# Fitting an antibody to the loops of a bacterial cupin

A glutamate on a loop of the bacterial Cupin 2 protein met the starting antibody Fv among arginine and tyrosine side chains of the light chain. Just beyond it ran a hydrophobic stretch of phenylalanine, valine and tryptophan, which faced the heavy chain.

Target sequence: MSAINLAQKLAQFSDHWSPKVVGGFNGHDLMVVKVEGEFVWHSHPNTDDFFMVLKGEIDIEMRDRTVTLREGEVFVVPAGVEHRPVARAEAHMLLIEPAGTPNTGDPATAAAKVAL

Starting antibody: VH: EVQLVESGGGLVQPGGSLRLSCAASGFTFSDYYMNWVRQAPGKGLEWVGEILSKASGSTTHYAESVKGRFTISRDDSKNSLYLQMNSLKTEDTAVYYCARMVILRPGGKHVVPVFDPWGQGTTVTVSS VL: DIVMTQTPLSLSVTPGQPASISCKSSQSFTRGRSLGYLNWVLQKPGQSPQRLIYEASRRASGVPDRFSGSGSGTDFTLKISRVEAEDVGVYYCMQMRDFTTFGQGTKLEIK

A model of the two together, with the target as the first chain:
């Protein structure tokens, strides 16, 4: 087994809002994603939503507050809380979620998760 | 073919109740956010509310004009969207459309919500 | 609430002449480079609304290239380079950033 370099994995793609699986941990997917602009409002009724910023800055908008994450910062949106990620310029994130979770919050438009 | 067909419209007195249905076919209904939009006679389009997908907990949101009086629900086993309208007022007279929200991803860089398709509409008349 | 304001509210156009419809939002709803929340729909007489333009400038499938959309920030425009009889109807701009709101509509007639 060798270490996973997240920056090297991120260099392999340029599409946005399409998380790429880079590893697994206790039935969870470890994923990297590039984002810019605004996503749609969504929630996860039974699971928390983990965000860590690797490069740039992201706002996690919730209906009643906004949390801004910068490089090296993490935030967990609790289960059932509606949120929308927003990036004013391209940002890179690490996501962790149970395997089989839709990668966008709208499974009909979710890109298939690509393993890197 | 993707289709949405509304039903349940009719004549009702002020203060009355009515339940609209929207039958969906040709797609996996539980995966999509759904919306109600209405149009009063001779007027423009007005958003009524939304219900999110099953994966998003089927959370609902409403326009202020109907909040507390209207309830949106879905039955994913029947591919059906509902609008329960209570305490109806004459200003609720309209054609009611259901619409599916689809997220497009042009060029792999953008997230673009659209309504696709719209149903044909069902008419609600609230008058004494 | 984001308010969408259309001008003009009605147009009478001789066939073959251009038409232009303005839509202004009360707030800028684009951040970064995305215009994804601005749509135009057309409601032809006696019909339900149908998609026309998405992402401010992209034509929906089957929409003729005489239709074009442009704009950013708070100011958006729909243009028809040469109006045809089949273009009659009411044009709505709409935003889907914070819930959904529609402009008042612009009625296009042939004269």
């Amino acid at each position: 087994m060798s270490a996973i370099n997240l920056a090297q994995k991120l260099a392999q793609f340029s599409d946005h809002w399409s998380p790429k699986v880079v590893g697994g941990f206790n039935g969870h997917d470890l994923m990297v994603v590039k984002v810019e602009g605004e996503f749609v409002w969504h929630s996860h009724p039974n699971t928390d939503d983990f965000f860590m910023v690797l490069k740039g800055e992201i706002d996690i908008e919730m209906r009643d507050r906004t949390v801004t994450l910068r490089e090296g910062e993490v935030f967990v949106v609790p289960a059932g809380v509606e949120h929308r990620p927003v990036a004013r310029a391209e940002a890179h994130m690490l996501l962790i979620e149970p395997a089989g979770t839709p990668n966008t919050g709208d499974p009909a438009t979710a890109a298939a998760k690509v393993a890197l | 073919e993707v289709q949405l067909v509304e039903s349940g419209g009719g004549l009702v007195q002020p203060g009355g109740s009515l339940r609209l249905s929207c039958a969906a076919s040709g797609f996996t209904f539980s995966d999509y956010y759904m919306n109600w939009v209405r149009q009063a006679p001779g007027k423009g389009l007005e958003w009524v509310g939304e219900i999110l997908s099953k994966a998003s907990g089927s959370t609902t949101h409403y326009a202020e004009s109907v909040k507390g009086r209207f309830t949106i629900s879905r039955d994913d086993s029947k591919n059906s969207l509902y609008l329960q309208m209570n305490s109806l007022k004459t200003e609720d007279t309209a054609v009611y459309y259901c619409a599916r929200m689809v997220i497009l991803r042009p060029g792999g860089k953008h997230v673009v919500p659209v309504f696709d398709p719209w149903g044909q509409g069902t008419t609600v008349t609230v008058s004494s | 609430d984001i308010v969408m304001t259309q001008t003009p509210l009605s147009l009478s156009v001789t066939p073959g002449q251009p038409a232009s419809i303005s839509c202004k939002s009360s707030q800028s709803f684009t951040r970064g480079r995305s215009l994804g929340y601005l749509n135009w729909v057309l409601q032809k007489p006696g019909q339900s609304p149908q998609r026309l333009i998405y992402e401010a400038s992209r034509r929906a499938s089957g929409v003729p290239d005489r239709f074009s959309g442009s704009g950013s920030g708070t100011d958006f425009t729909l243009k028809i380079s040469r109006v045809e009889a089949e273009d009659v109807g009411v044009y709505y701009c709409m935003q889907m950033r914070d819930f959904t709101t529609f402009g008042q509509g612009t009625k296009l007639e042939i004269k």

All structures and binding outcomes here were predicted from models of the interface, and none was measured. Residues are numbered sequentially along each chain, with the antibody's marked heavy or light. Each mutant was compared with the baseline, the best design up to that point.

## The acidic patch and the pocket beside target W41

Light R97K, in CDR-L3, was predicted to diminish binding. The arginine had formed salt bridges with target E38, that loop glutamate, and E61, while its backbone hydrogen-bonded to target R84. The mutant could not be placed reliably, so its contacts were unknown. Lysine kept the charge, but may have lacked the reach and branched tip needed to engage both carboxylates.

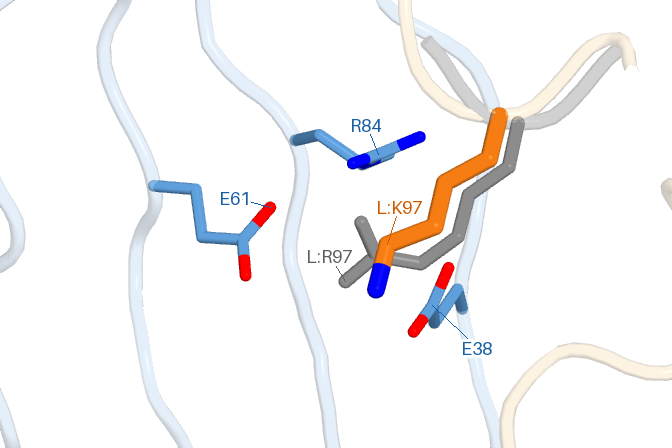
Light R97K beside target E38, E61 and R84, with the old side chain gray, the new one orange and target residues blue. Only one of the repeated predictions is pictured each time, with dashes for its possible hydrogen bonds; only those that persist from model to model count as bonds in the text.

Heavy L52F with light T30S was predicted to boost binding greatly. In CDR-H2, the leucine had rested against target E82; phenylalanine kept that contact and also reached target W41, which gained a hydrogen bond from light D98. Light position 30 had no lasting contact in either form. Aromatic packing was therefore the likelier explanation, although neither mutation was tested alone. Both entered the baseline.

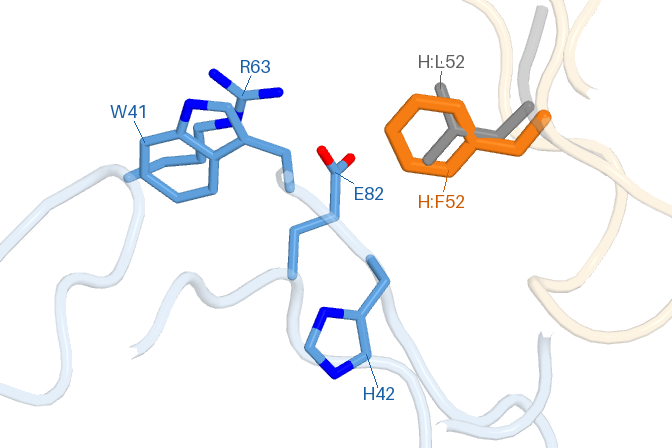
Heavy L52F with target W41, H42, R63 and E82.

With light R31P, predicted binding was essentially unchanged. In the new baseline, this CDR-L1 arginine paired with target D59 and E61 but also lay near the positive target R88. Proline made no consistent contact, while light R33 gained a salt bridge to target E38 and heavy I103 a backbone hydrogen bond to target T109. Gains and losses may have cancelled, and the mutation was not kept.

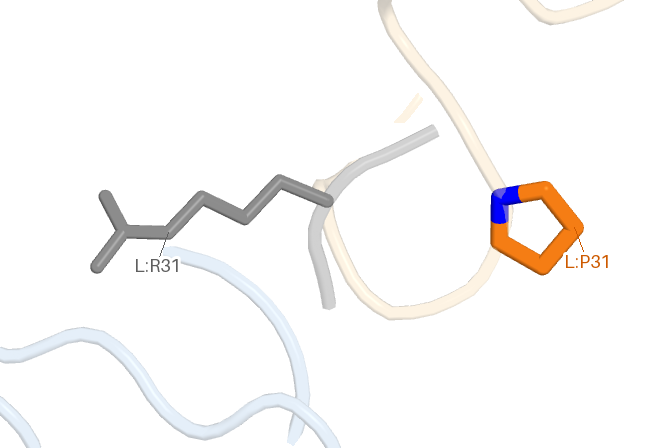
Light R31P, with the old antibody laid onto the new pose and no target residue near enough to draw.

## CDR-H1 and CDR-H2 along the target backbone

Heavy Y33H was strongly disfavored by the calculation. The CDR-H1 tyrosine had hydrogen-bonded to the backbone of target W41. The shorter histidine plausibly could not span that distance, but the model gave no trustworthy arrangement in which to check.

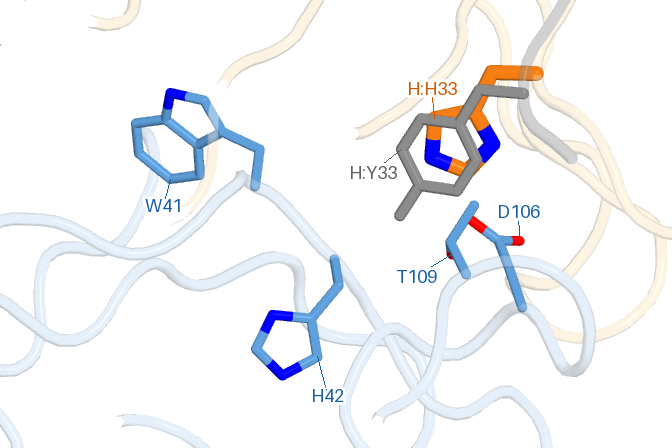
Heavy Y33H near target W41, H42, D106 and T109.

The CDR-H2 pair heavy A55T/S56Y was expected to hurt binding. Heavy position 55 only grazed the target before and after. The serine had hydrogen-bonded to target S43 through both its backbone and its side chain. Tyrosine kept the backbone bond and lay against target H42, S43 and H44, but lost the side-chain bond. The added packing may have been a poor trade, though the threonine could also have contributed.

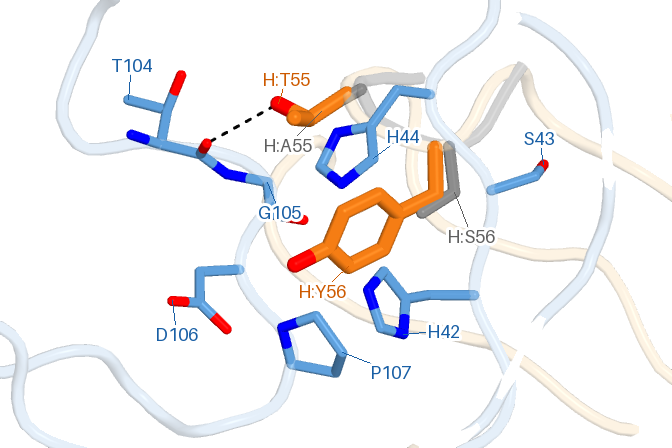
Heavy A55T/S56Y with target H42 to H44 and T104 to P107.

Heavy S53R reduced predicted binding. The serine had lightly brushed target G105 and D106, whereas arginine leaned on target P107 without forming a salt bridge. The contacts did not explain the loss, though a charge brought into an interface without a partner can be costly.

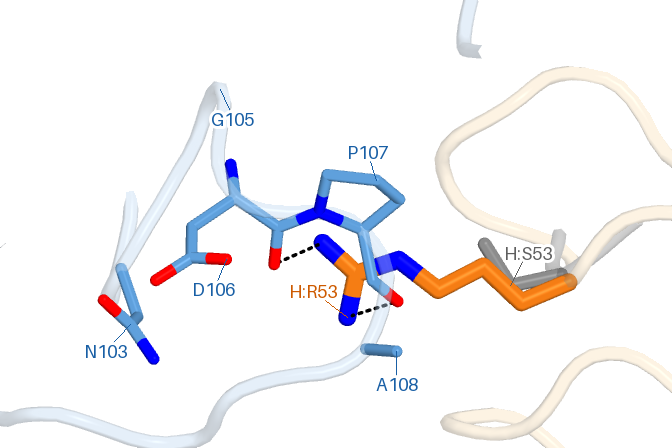
Heavy S53R beside target N103 and G105 to A108.

## CDR-L1 around target E38

Light S34G left predicted binding about the same. Serine had skimmed target G37 and E38, and glycine still skimmed the latter, while light R33 settled against target G37. The serine side chain apparently contributed little, and the baseline stood.

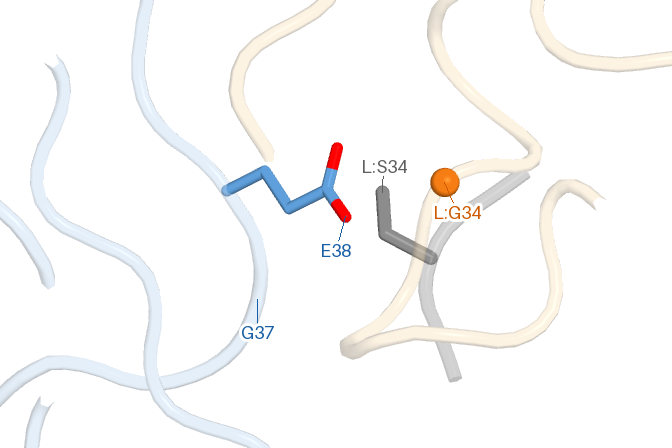
Light S34G next to target G37 and E38.

Light Y37F improved predicted binding and was carried forward. Tyrosine had packed against target E38 and hydrogen-bonded to its side chain and to the backbone of target E38 and F39. Phenylalanine retained only the packing, so the contacts alone did not account for the gain. One possibility was that the hydroxyl's bonds had not repaid the cost of removing it from water. A hydrogen bond in a model is not necessarily a net benefit.

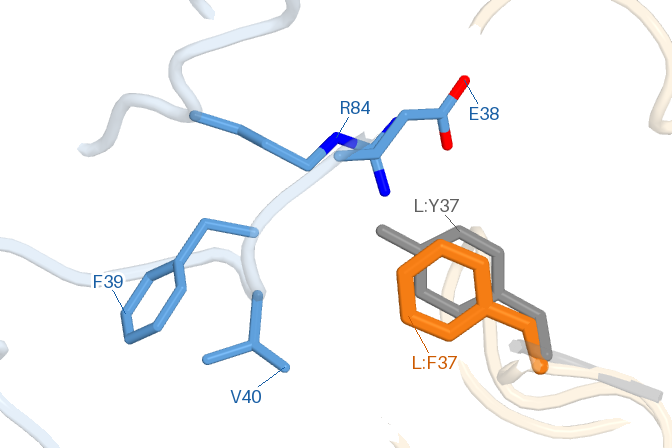
Light Y37F with target E38, F39, V40 and R84.

## CDR-H2 between target S43 and T104

Heavy S53D/S56T was predicted to diminish binding. At heavy position 53, a faint contact with target P107 gave way to packing and a hydrogen bond with target T104, and CDR-H1 gained contacts with target T104 and G105. The new threonine, however, touched target S43 without either of serine's hydrogen bonds. Both mutants that replaced heavy S56 thus lost its side-chain bond and fared worse, which suggested a role for that bond without isolating it.

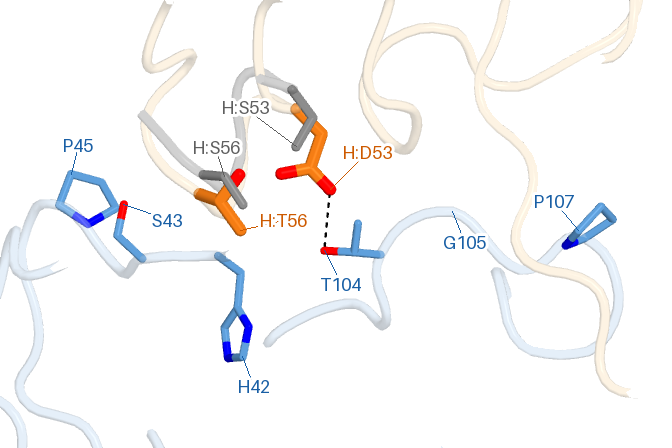
Heavy S53D/S56T among target H42, S43, P45, T104, G105 and P107.

## CDR-H3 and the surface around target W17, F39 and V40

Heavy V111E with light D98G sharply reduced predicted binding. Glutamate lay against target W17 and F39 as valine had, putting a charge on an aromatic surface. Glycine gave up the aspartate's salt bridge to target R84 and its hydrogen bond to target W41. Either change could have been costly, and a new salt bridge from light R31 to target E38 did not rescue the mutant.

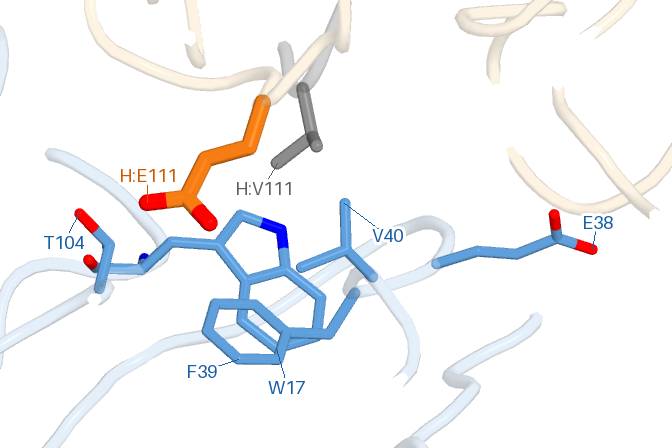
Heavy V111E with target W17, E38, F39, V40 and T104.

Heavy I103F was disfavored by the calculation. Phenylalanine preserved isoleucine's contact with target V40 and extended to target A108 and T109, but heavy P113 lost its own packing against target V40. The larger ring may have displaced a neighboring part of CDR-H3.

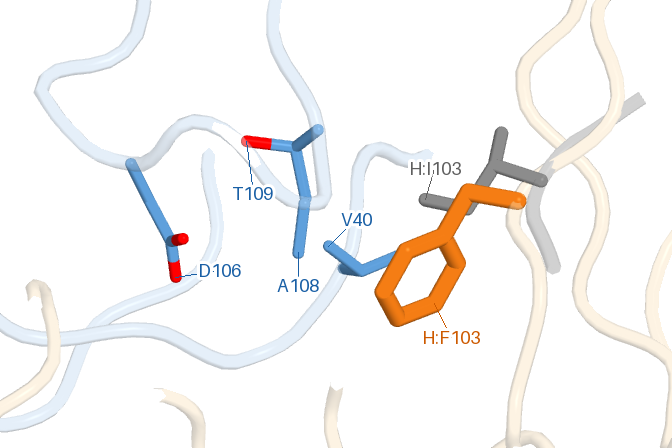
Heavy I103F near target V40, D106, A108 and T109.

Combining heavy I103P with light S34G was expected to hurt binding. Proline left target V40 for target A108 and T109. The glycine gained a backbone hydrogen bond to target E38, as heavy K109 did to target W17, while light D98 lost its bond to target W41. Because light S34G had been neutral in an earlier baseline, proline was the likelier cause. Both replacements of heavy I103 had cost some packing on target V40.

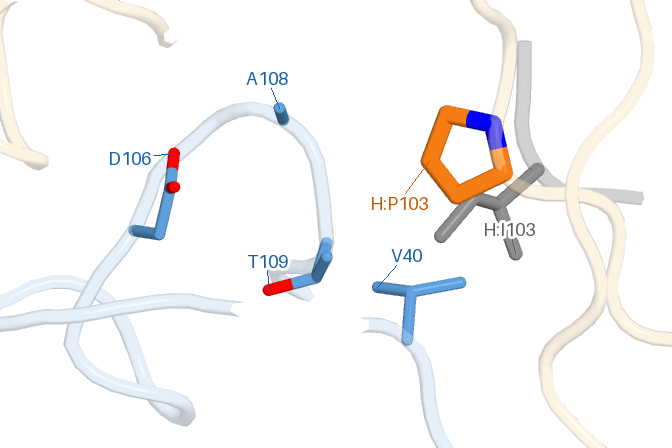
Heavy I103P with target V40, D106, A108 and T109.

Heavy R105I/H110Y was expected to help binding, and both mutations joined the baseline. Isoleucine surrendered arginine's hydrogen bond to the backbone of target W17 and made only glancing contacts. Where histidine had found no steady partner, tyrosine hydrogen-bonded to target E36 and lay across target E36 and G37. Heavy K109 also gained a backbone bond to target H16, while light D98 lost its bond to target W41. The tyrosine's new foothold offered a plausible explanation, but the two mutations were never separated.

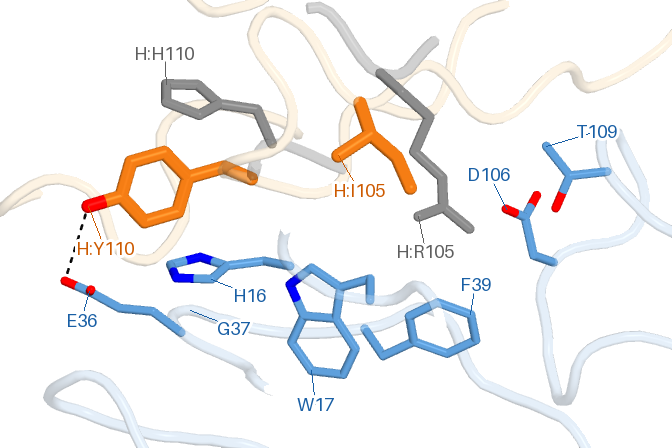
Heavy R105I/H110Y among target H16, W17, E36, G37, F39, D106 and T109.

For heavy F52M/V111P, predicted binding was greatly reduced. Methionine still touched target W41 but lost the ring's contact with target E82. Proline kept valine's contacts with target W17 and F39 and added target E38, against which light R97 no longer packed. A looser fit in CDR-H2, a constrained CDR-H3 backbone or both could have been responsible.

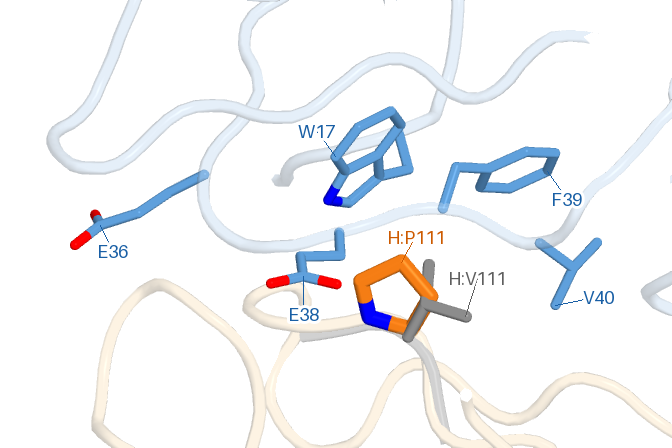
Heavy V111P beside target W17, E36, E38, F39 and V40.

## The interface as a whole

The best design carried heavy L52F/R105I/H110Y and light T30S/Y37F. Its predicted binding was greatly improved over the start, and its interface was modeled with confidence.

Final antibody: VH: EVQLVESGGGLVQPGGSLRLSCAASGFTFSDYYMNWVRQAPGKGLEWVGEIFSKASGSTTHYAESVKGRFTISRDDSKNSLYLQMNSLKTEDTAVYYCARMVILIPGGKYVVPVFDPWGQGTTVTVSS VL: DIVMTQTPLSLSVTPGQPASISCKSSQSFSRGRSLGFLNWVLQKPGQSPQRLIYEASRRASGVPDRFSGSGSGTDFTLKISRVEAEDVGVYYCMQMRDFTTFGQGTKLEIK

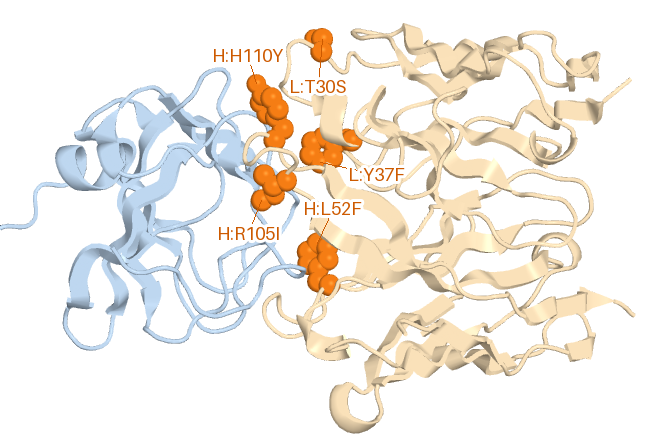
The whole final complex, with the target pale blue, the antibody pale orange and the side chains that differ from the start as orange spheres.

The predictions favored a binder that covered the target's hydrophobic residues with closely fitting nonpolar side chains: an aromatic ring at heavy 52 against target W41 and E82, isoleucine at heavy 103 on target V40, and valine at heavy 111 on target W17 and F39. Around target E38, they preferred arginine to lysine at light 97 and phenylalanine to tyrosine at light 37.

The favored design also placed polar groups precisely, with tyrosine at heavy 33 reaching the backbone of target W41, serine at heavy 56 bonding to target S43, tyrosine at heavy 110 meeting target E36, and aspartate at light 98 pairing with target R84. The evidence for heavy 52, 56, 110 and 111 and for light 98 came only from paired mutations and was less certain.

The calculation disfavored shortening heavy Y33 or light R97, along with mutants that put a charge at heavy 53 or 111, extra bulk at heavy 56 or 103, or proline at heavy 103 or 111. Several of these added contacts, so touching more of this target was not enough to improve predicted binding.